User: A tryptophan sits among the helices of a site on my target, a YybH family protein from Pseudonocardiaceae. How does my nanobody meet that surface?

Target: MTTIGAVSAPPDFLAILDRVAVALDAIVAGDPGPYAALWADIDDVTLYGAWGTTERGHERVTRTFTWVASRFSDGTMEPPEYTVVVVSGGLGLTVGVERGVARVDGGPLQPITLRVTHGFRLLDGRWWLTHRHADHPPVDQRTL

Starting nanobody: EVQLVESGGGLVQAGGSLRLSCVASGITIKNKLMAWYRQPPGNERDWVATIYGGITNYADSVKGRFTVSRDNAKNTLYLQMNSLEPEDTATYYCWDYRNNIWGQGTLVTVSS

Predicted complex (target, then binder):
Amino acid sequence: MTTIGAVSAPPDFLAILDRVAVALDAIVAGDPGPYAALWADIDDVTLYGAWGTTERGHERVTRTFTWVASRFSDGTMEPPEYTVVVVSGGLGLTVGVERGVARVDGGPLQPITLRVTHGFRLLDGRWWLTHRHADHPPVDQRTL
Amino acid sequence: EVQLVESGGGLVQAGGSLRLSCVASGITIKNKLMAWYRQPPGNERDWVATIYGGITNYADSVKGRFTVSRDNAKNTLYLQMNSLEPEDTATYYCWDYRNNIWGQGTLVTVSS
């Protein structure tokens, strides 16, 4: 389920966004598999993770998400709240917020809020994740 | 061609143990992301366990009772299931994320 009723996005791209929502829910329950399956098996996929991880390539990205999932348990995620959904020329971009709850390293159930950019490419007739950049939203510090 | 074949299921009494095997052909499973899922009767597939290199992780419902492992020489993934409960009754599947290949499944029935 997506939070955007965009008629402008192709149906096959919207279907991938539904799979992203399911996959993020699985990650916080400890299961990296559905998310790993969304990533293109090519060298130029990238992850700039919220915990400071920097990865390039399918193997490193999926290994890092396996590690990330192993730190989560007992979690659920809301469908992402998208502010931008753009598809152009075989490229897709989403910008939004991911919210949920999970235990980290067996600790107490705590809220998760991440600002996330995902990049997608249309490869051989299918949409694939190729980029994730995420952070924990800081306190607004416009007056450093 | 990539194939996964599960075996080792059967009927067991509560408190018992079983070891499931998933034999892979067409790929080498060494240092690959592999998983076990199960489908209880009338329900959807639930994640059970993941193994990727030295990382293992388990669903909360099986943690401490189930162990995933692999034997690289036999190209085989295992699921050791101890202290079985009736709620563990399901068809068990192994999954290769990279090729999106499932096995045919092996039925485990746990009687009370």

Model: Every structure and outcome here reflects a computed view of the interface, not a laboratory measurement. With each chain numbered sequentially, that tryptophan is target W67. The nanobody's CDR2 lies along its helix, framework Y37 and W47 meet the target loop around D31, and CDR3 reaches target A36, A37 and D41. Each mutant is built on the best design so far, called the template.

User: Any binding benefit from G54->R with Y97->D?

Model: None, the pair is a large predicted liability. In the template, CDR2 G54 grazes target R63 and CDR3 Y97 rests on target A36. The mutant cannot be placed reliably. Repulsion between the arginines is plausible, but either mutation could be responsible.

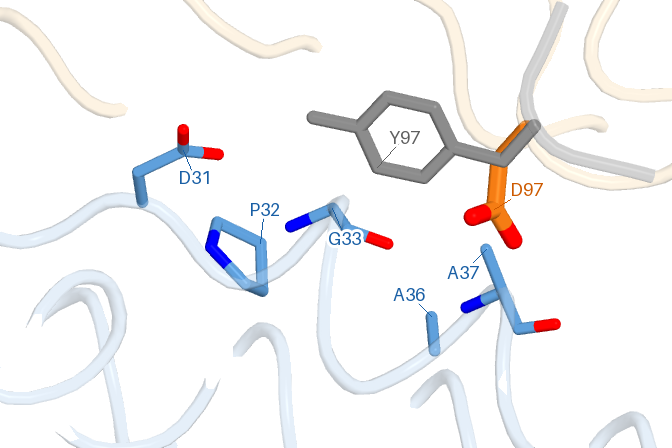
Y97->D overlaid on the template's pose, with the old side chain gray, the new one orange, and target residues including G33 and A36 blue. In every panel, a dashed line is a polar contact in that particular model; the text counts only contacts that most of the models share.

User: If we make T50->F and Y97->S, do we lose affinity?

Model: Yes, predicted affinity falls sharply. CDR2 T50 sits against target P32 and Y97 against target A36, and no dependable binding mode remains after the change. Phenylalanine may crowd the proline, though its effect is not isolated.

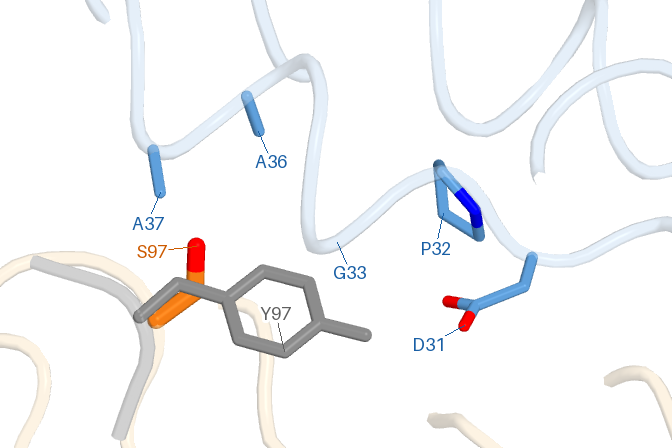
Y97->S overlaid on the template's pose, near target P32, G33 and A36.

User: Does the N100->D mutant lose affinity for the target?

Model: No, predicted affinity is preserved. This CDR3 position makes no lasting target contact as either residue, which may be why the charge is tolerated. Binder L33 gains contact with target G33, but the template stays.

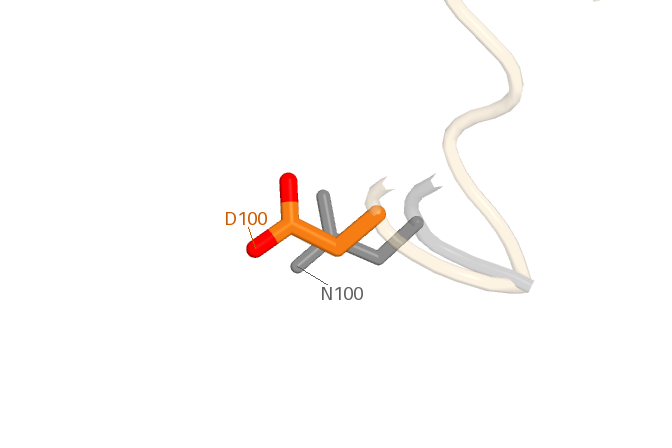
N100->D, with no target residue close enough to draw.

User: Any binding benefit from Y52->N with Y97->N?

Model: None, predicted binding is far worse. CDR2 Y52 lies across target T62, R63 and T66 and hydrogen-bonds to the backbone of target E59, while Y97 covers target A36. Without both rings the pose is uncertain, and the blame cannot be divided.

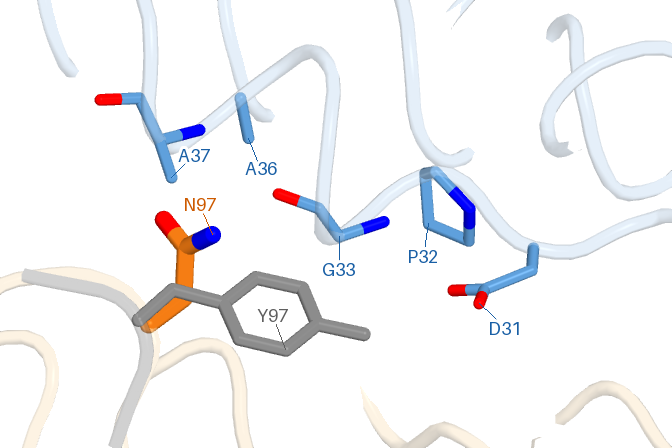
Y97->N overlaid on the template's pose, beside target G33, A36 and A37.

User: If we make I55->G, do we lose affinity?

Model: Yes, modelled affinity drops steeply. CDR2 I55 nestles against target T66 and W67, and the glycine mutant has no convincing placement. Losing that hydrophobic contact, perhaps with a looser loop, is the likely cost.

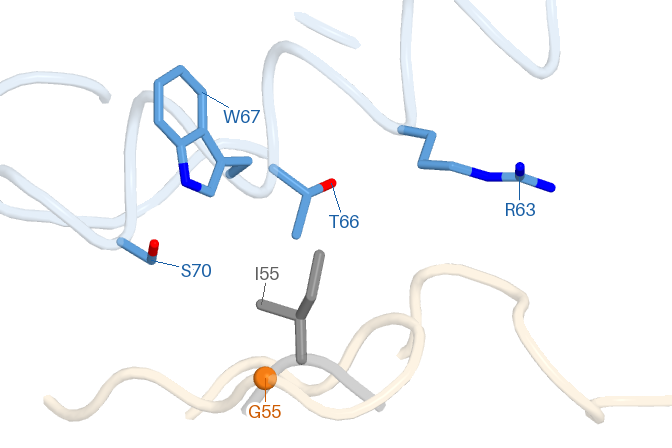
I55->G beside target T66 and W67.

User: Does the mutant with N57->G and Y97->Q lose affinity?

Model: Yes, much of its predicted affinity is lost. CDR2 N57 hydrogen-bonds to the backbone of target G30 and touches target S70, bridging loop and helix. Replacing it along with the ring on target A36 leaves the pose unresolved, and either loss could matter.

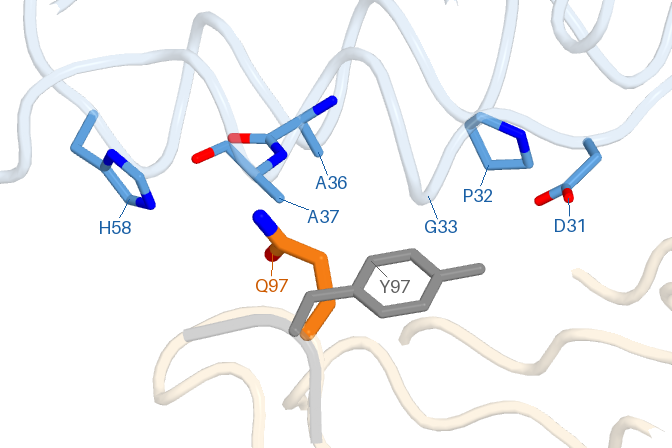
Y97->Q overlaid on the template's pose, near target A36, A37 and H58.

User: Any binding benefit from G54->D with Y97->S?

Model: Yes, a large predicted benefit, and this becomes the template. Position 97 trades packing on target A36 for a hydrogen bond to the backbone of target G33. Binder L33 now meets G33 too, and binder R98 meets target H58. Binder D60 no longer sits near the like-charged target D74, though binder Y52 loses its bond to target E59.

Binder D54 only brushes target R63, as glycine does, but may attract it at a distance, while the small serine may let CDR3 settle closer. Neither earns sole credit. Since serine is acceptable here, T50->F looks the likelier culprit in the earlier pair.

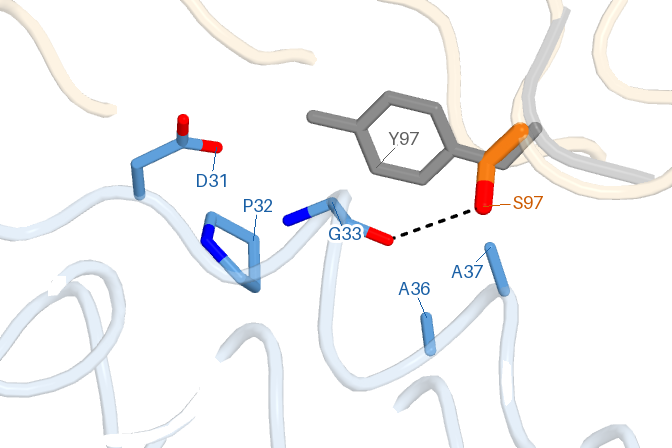
Y97->S beside target G33, A36 and A37.

User: If we make Y52->R, do we lose affinity?

Model: Yes, a severe loss is predicted. In this template Y52 hydrogen-bonds to target T62 and still covers target R63 and T66. Arginine yields no trustworthy pose, possibly because R63 repels it.

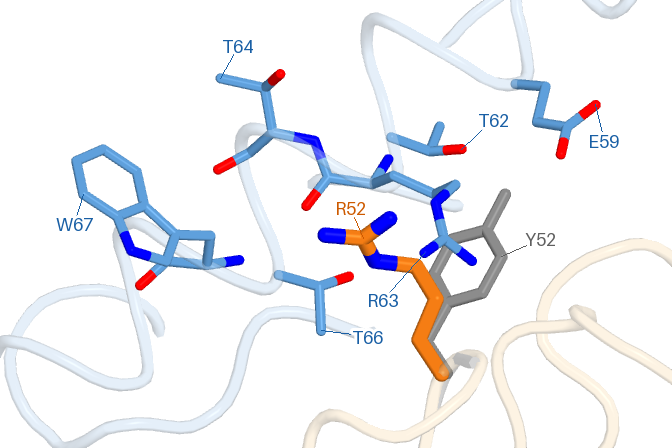
Y52->R overlaid on the template's pose, against target T62, R63 and T66.

User: Does the mutant combining Y52->R and G53->Q lose affinity?

Model: Yes, computed affinity is far below the template's. CDR2 G53 just skims target R63. Glutamine there does not make up for exchanging the tyrosine's helix contacts for a positive charge, and the placement remains uncertain.

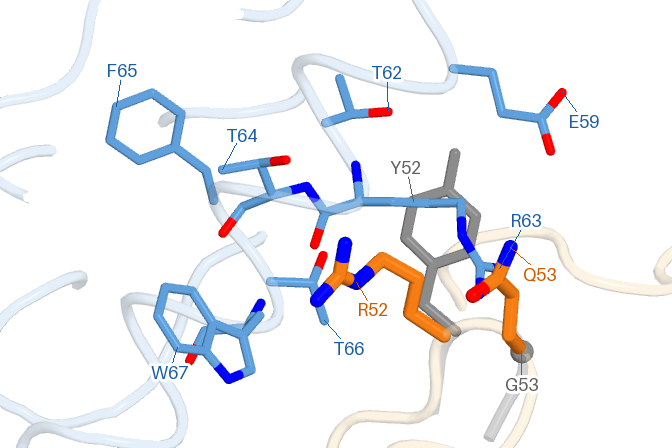
Y52->R and G53->Q overlaid on the template's pose, along target T62, R63 and T66.

User: Any binding benefit from N57->A?

Model: None, it is a major predicted liability. Alanine lacks the amide that bonds to the backbone of target G30 and has less reach toward target S70. No reliable pose emerges, suggesting that this asparagine matters in its own right.

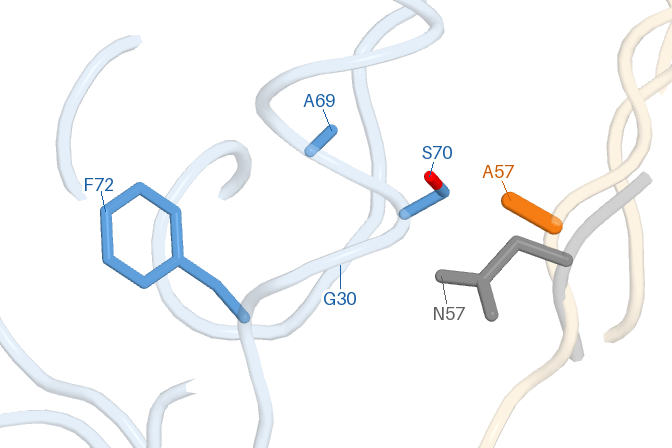
N57->A near target G30 and S70.

User: If we make T50->V, do we lose affinity?

Model: Yes, expected affinity falls a long way. Valine is about the size of the threonine resting on target P32, yet the complex becomes ill-defined. The hydroxyl may matter, but the contacts do not show how.

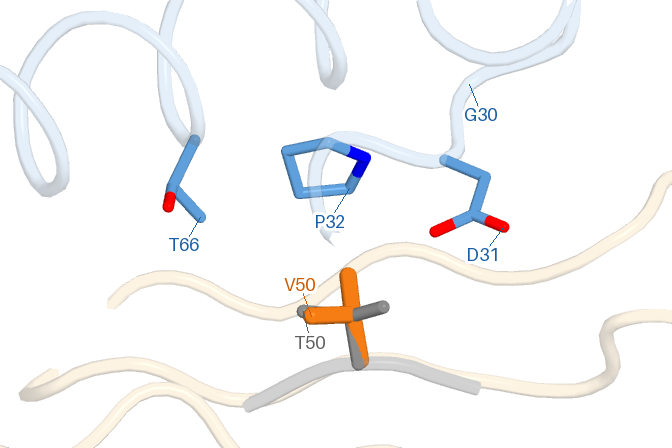
T50->V near target D31 and P32.

User: Does the I55->F mutant lose affinity for the target?

Model: Yes, predicted affinity is much lower. The ring leans on target R63 instead of T66 and W67. Binder Y52 loses its bond to target T62, and binder D60 again approaches target D74. Together with the glycine result, this suggests that position 55 needs a particular shape as well as hydrophobicity.

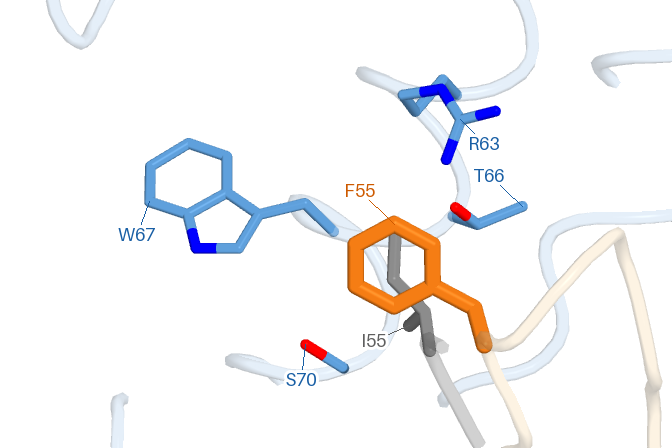
I55->F among target R63, T66 and W67.

User: Any binding benefit from T56->P?

Model: None, it is a serious liability in the prediction. Neither residue at this CDR2 position holds onto the target. Binder W47 and N57 gain hydrogen bonds, but binder Y52 loses its bond to target T62 and binder R98 its packing on target H58. Proline's constrained backbone may distort the loop.

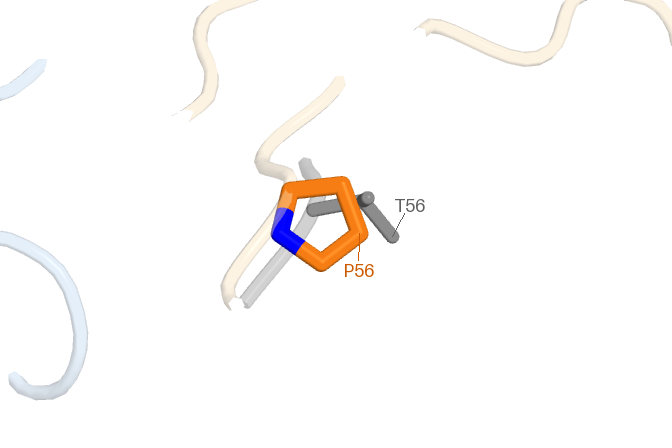
T56->P, with no target residue near enough to show.

User: If we make Y52->L, do we lose affinity?

Model: Yes, predicted affinity falls. Leucine still covers target T62, R63 and T66 but cannot hydrogen-bond to T62, and binder R98 comes off target H58. The retained packing may explain why it costs less than arginine.

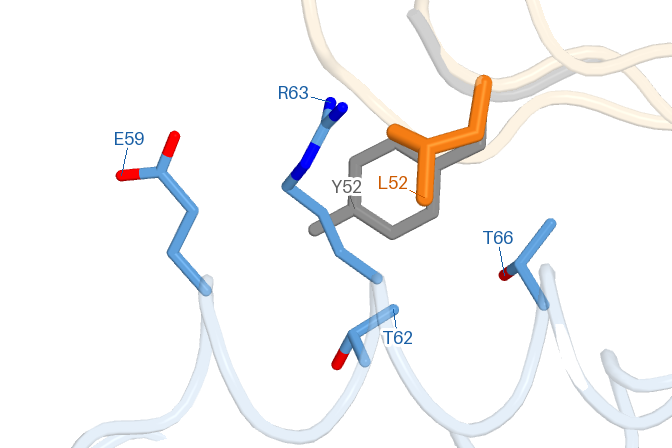
Y52->L against target T62, R63 and T66.

User: Does the K30->S mutant lose affinity for the target?

Model: No, it gains predicted affinity and becomes the template. Neither side chain at this CDR1 position keeps contact with the target, though binder Y52 regains its bond to the backbone of target E59. The effect seems indirect, perhaps through loop shape or reduced positive charge.

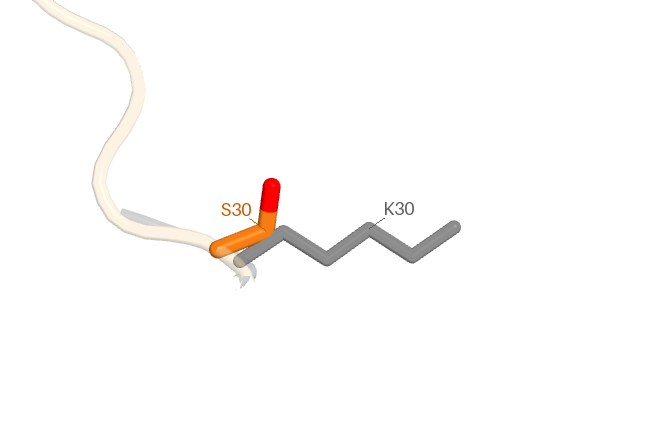
K30->S, with no target residue within drawing range.

User: Any binding benefit from Y52->D?

Model: Yes, a predicted benefit, so it joins the template. The tyrosine's bonds to target E59 and T62 give way to a salt bridge with target R63 and a hydrogen bond to target T66, with packing on both retained. The backbone of binder N31 also bonds to R63. Pairing with that arginine appears to outweigh losing the ring.

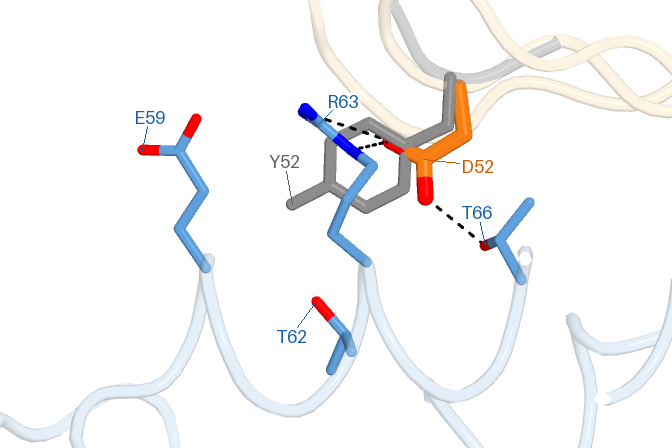
Y52->D beside target E59, T62, R63 and T66.

User: If we make D52->L, do we lose affinity?

Model: Yes, modelled affinity falls heavily. Leucine lies against target T62, R63 and T66 but forfeits the aspartate's salt bridge and hydrogen bond, and binder N31 releases R63. Binder D54 forms its own salt bridge with R63, apparently without compensating.

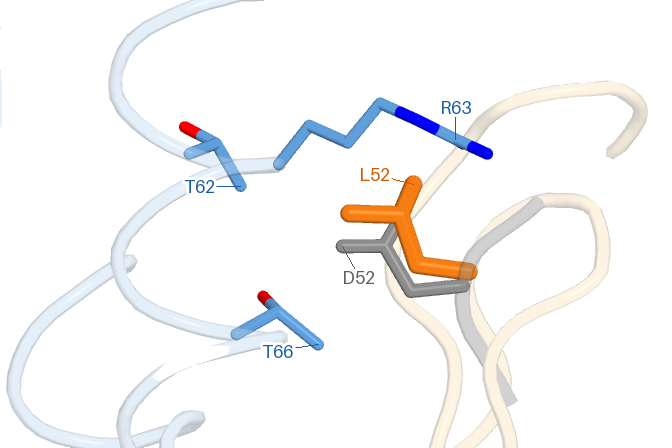
D52->L against target T62, R63 and T66.

User: Which design is best overall?

Model: The template carrying K30->S, Y52->D, G54->D and Y97->S. It is predicted to bind far better than the starting nanobody, with a confidently modelled interface.

Its sequence: EVQLVESGGGLVQAGGSLRLSCVASGITISNKLMAWYRQPPGNERDWVATIDGDITNYADSVKGRFTVSRDNAKNTLYLQMNSLEPEDTATYYCWDSRNNIWGQGTLVTVSS

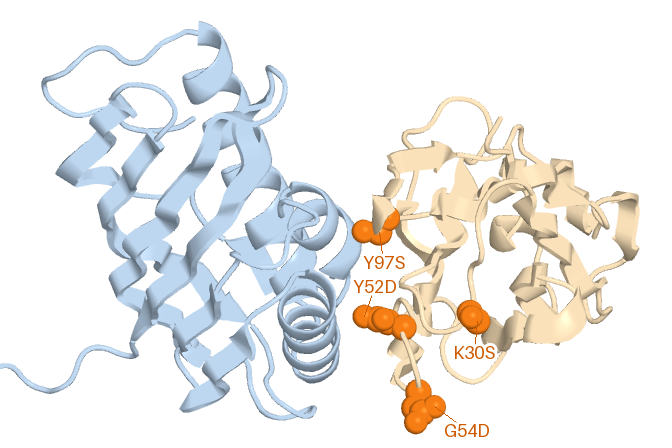
The whole final complex, with the target pale blue, the nanobody pale orange, and side chains that differ from the start as orange spheres.

User: What does this target want from a binder?

Model: The predictions favor a CDR2 matched to the target helix: aspartate at 52 for target R63 and T66, isoleucine at 55 against target T66 and W67, and asparagine at 57 linking target S70 to the G30 backbone. Binder Y37, W47 and T50 hold the target stretch from G30 to P32. In CDR3, W95 covers target G33 and A37, while R98 supplies a positive charge for target D41 and a hydrogen bond to target H58. Binder D54 and S97 are favored as a pair, and S30 seems to help indirectly.

The predictions argue against arginine or leucine at 52, glycine or phenylalanine at 55, removing the amide at 57, proline at 56, and even the modest change to valine at 50.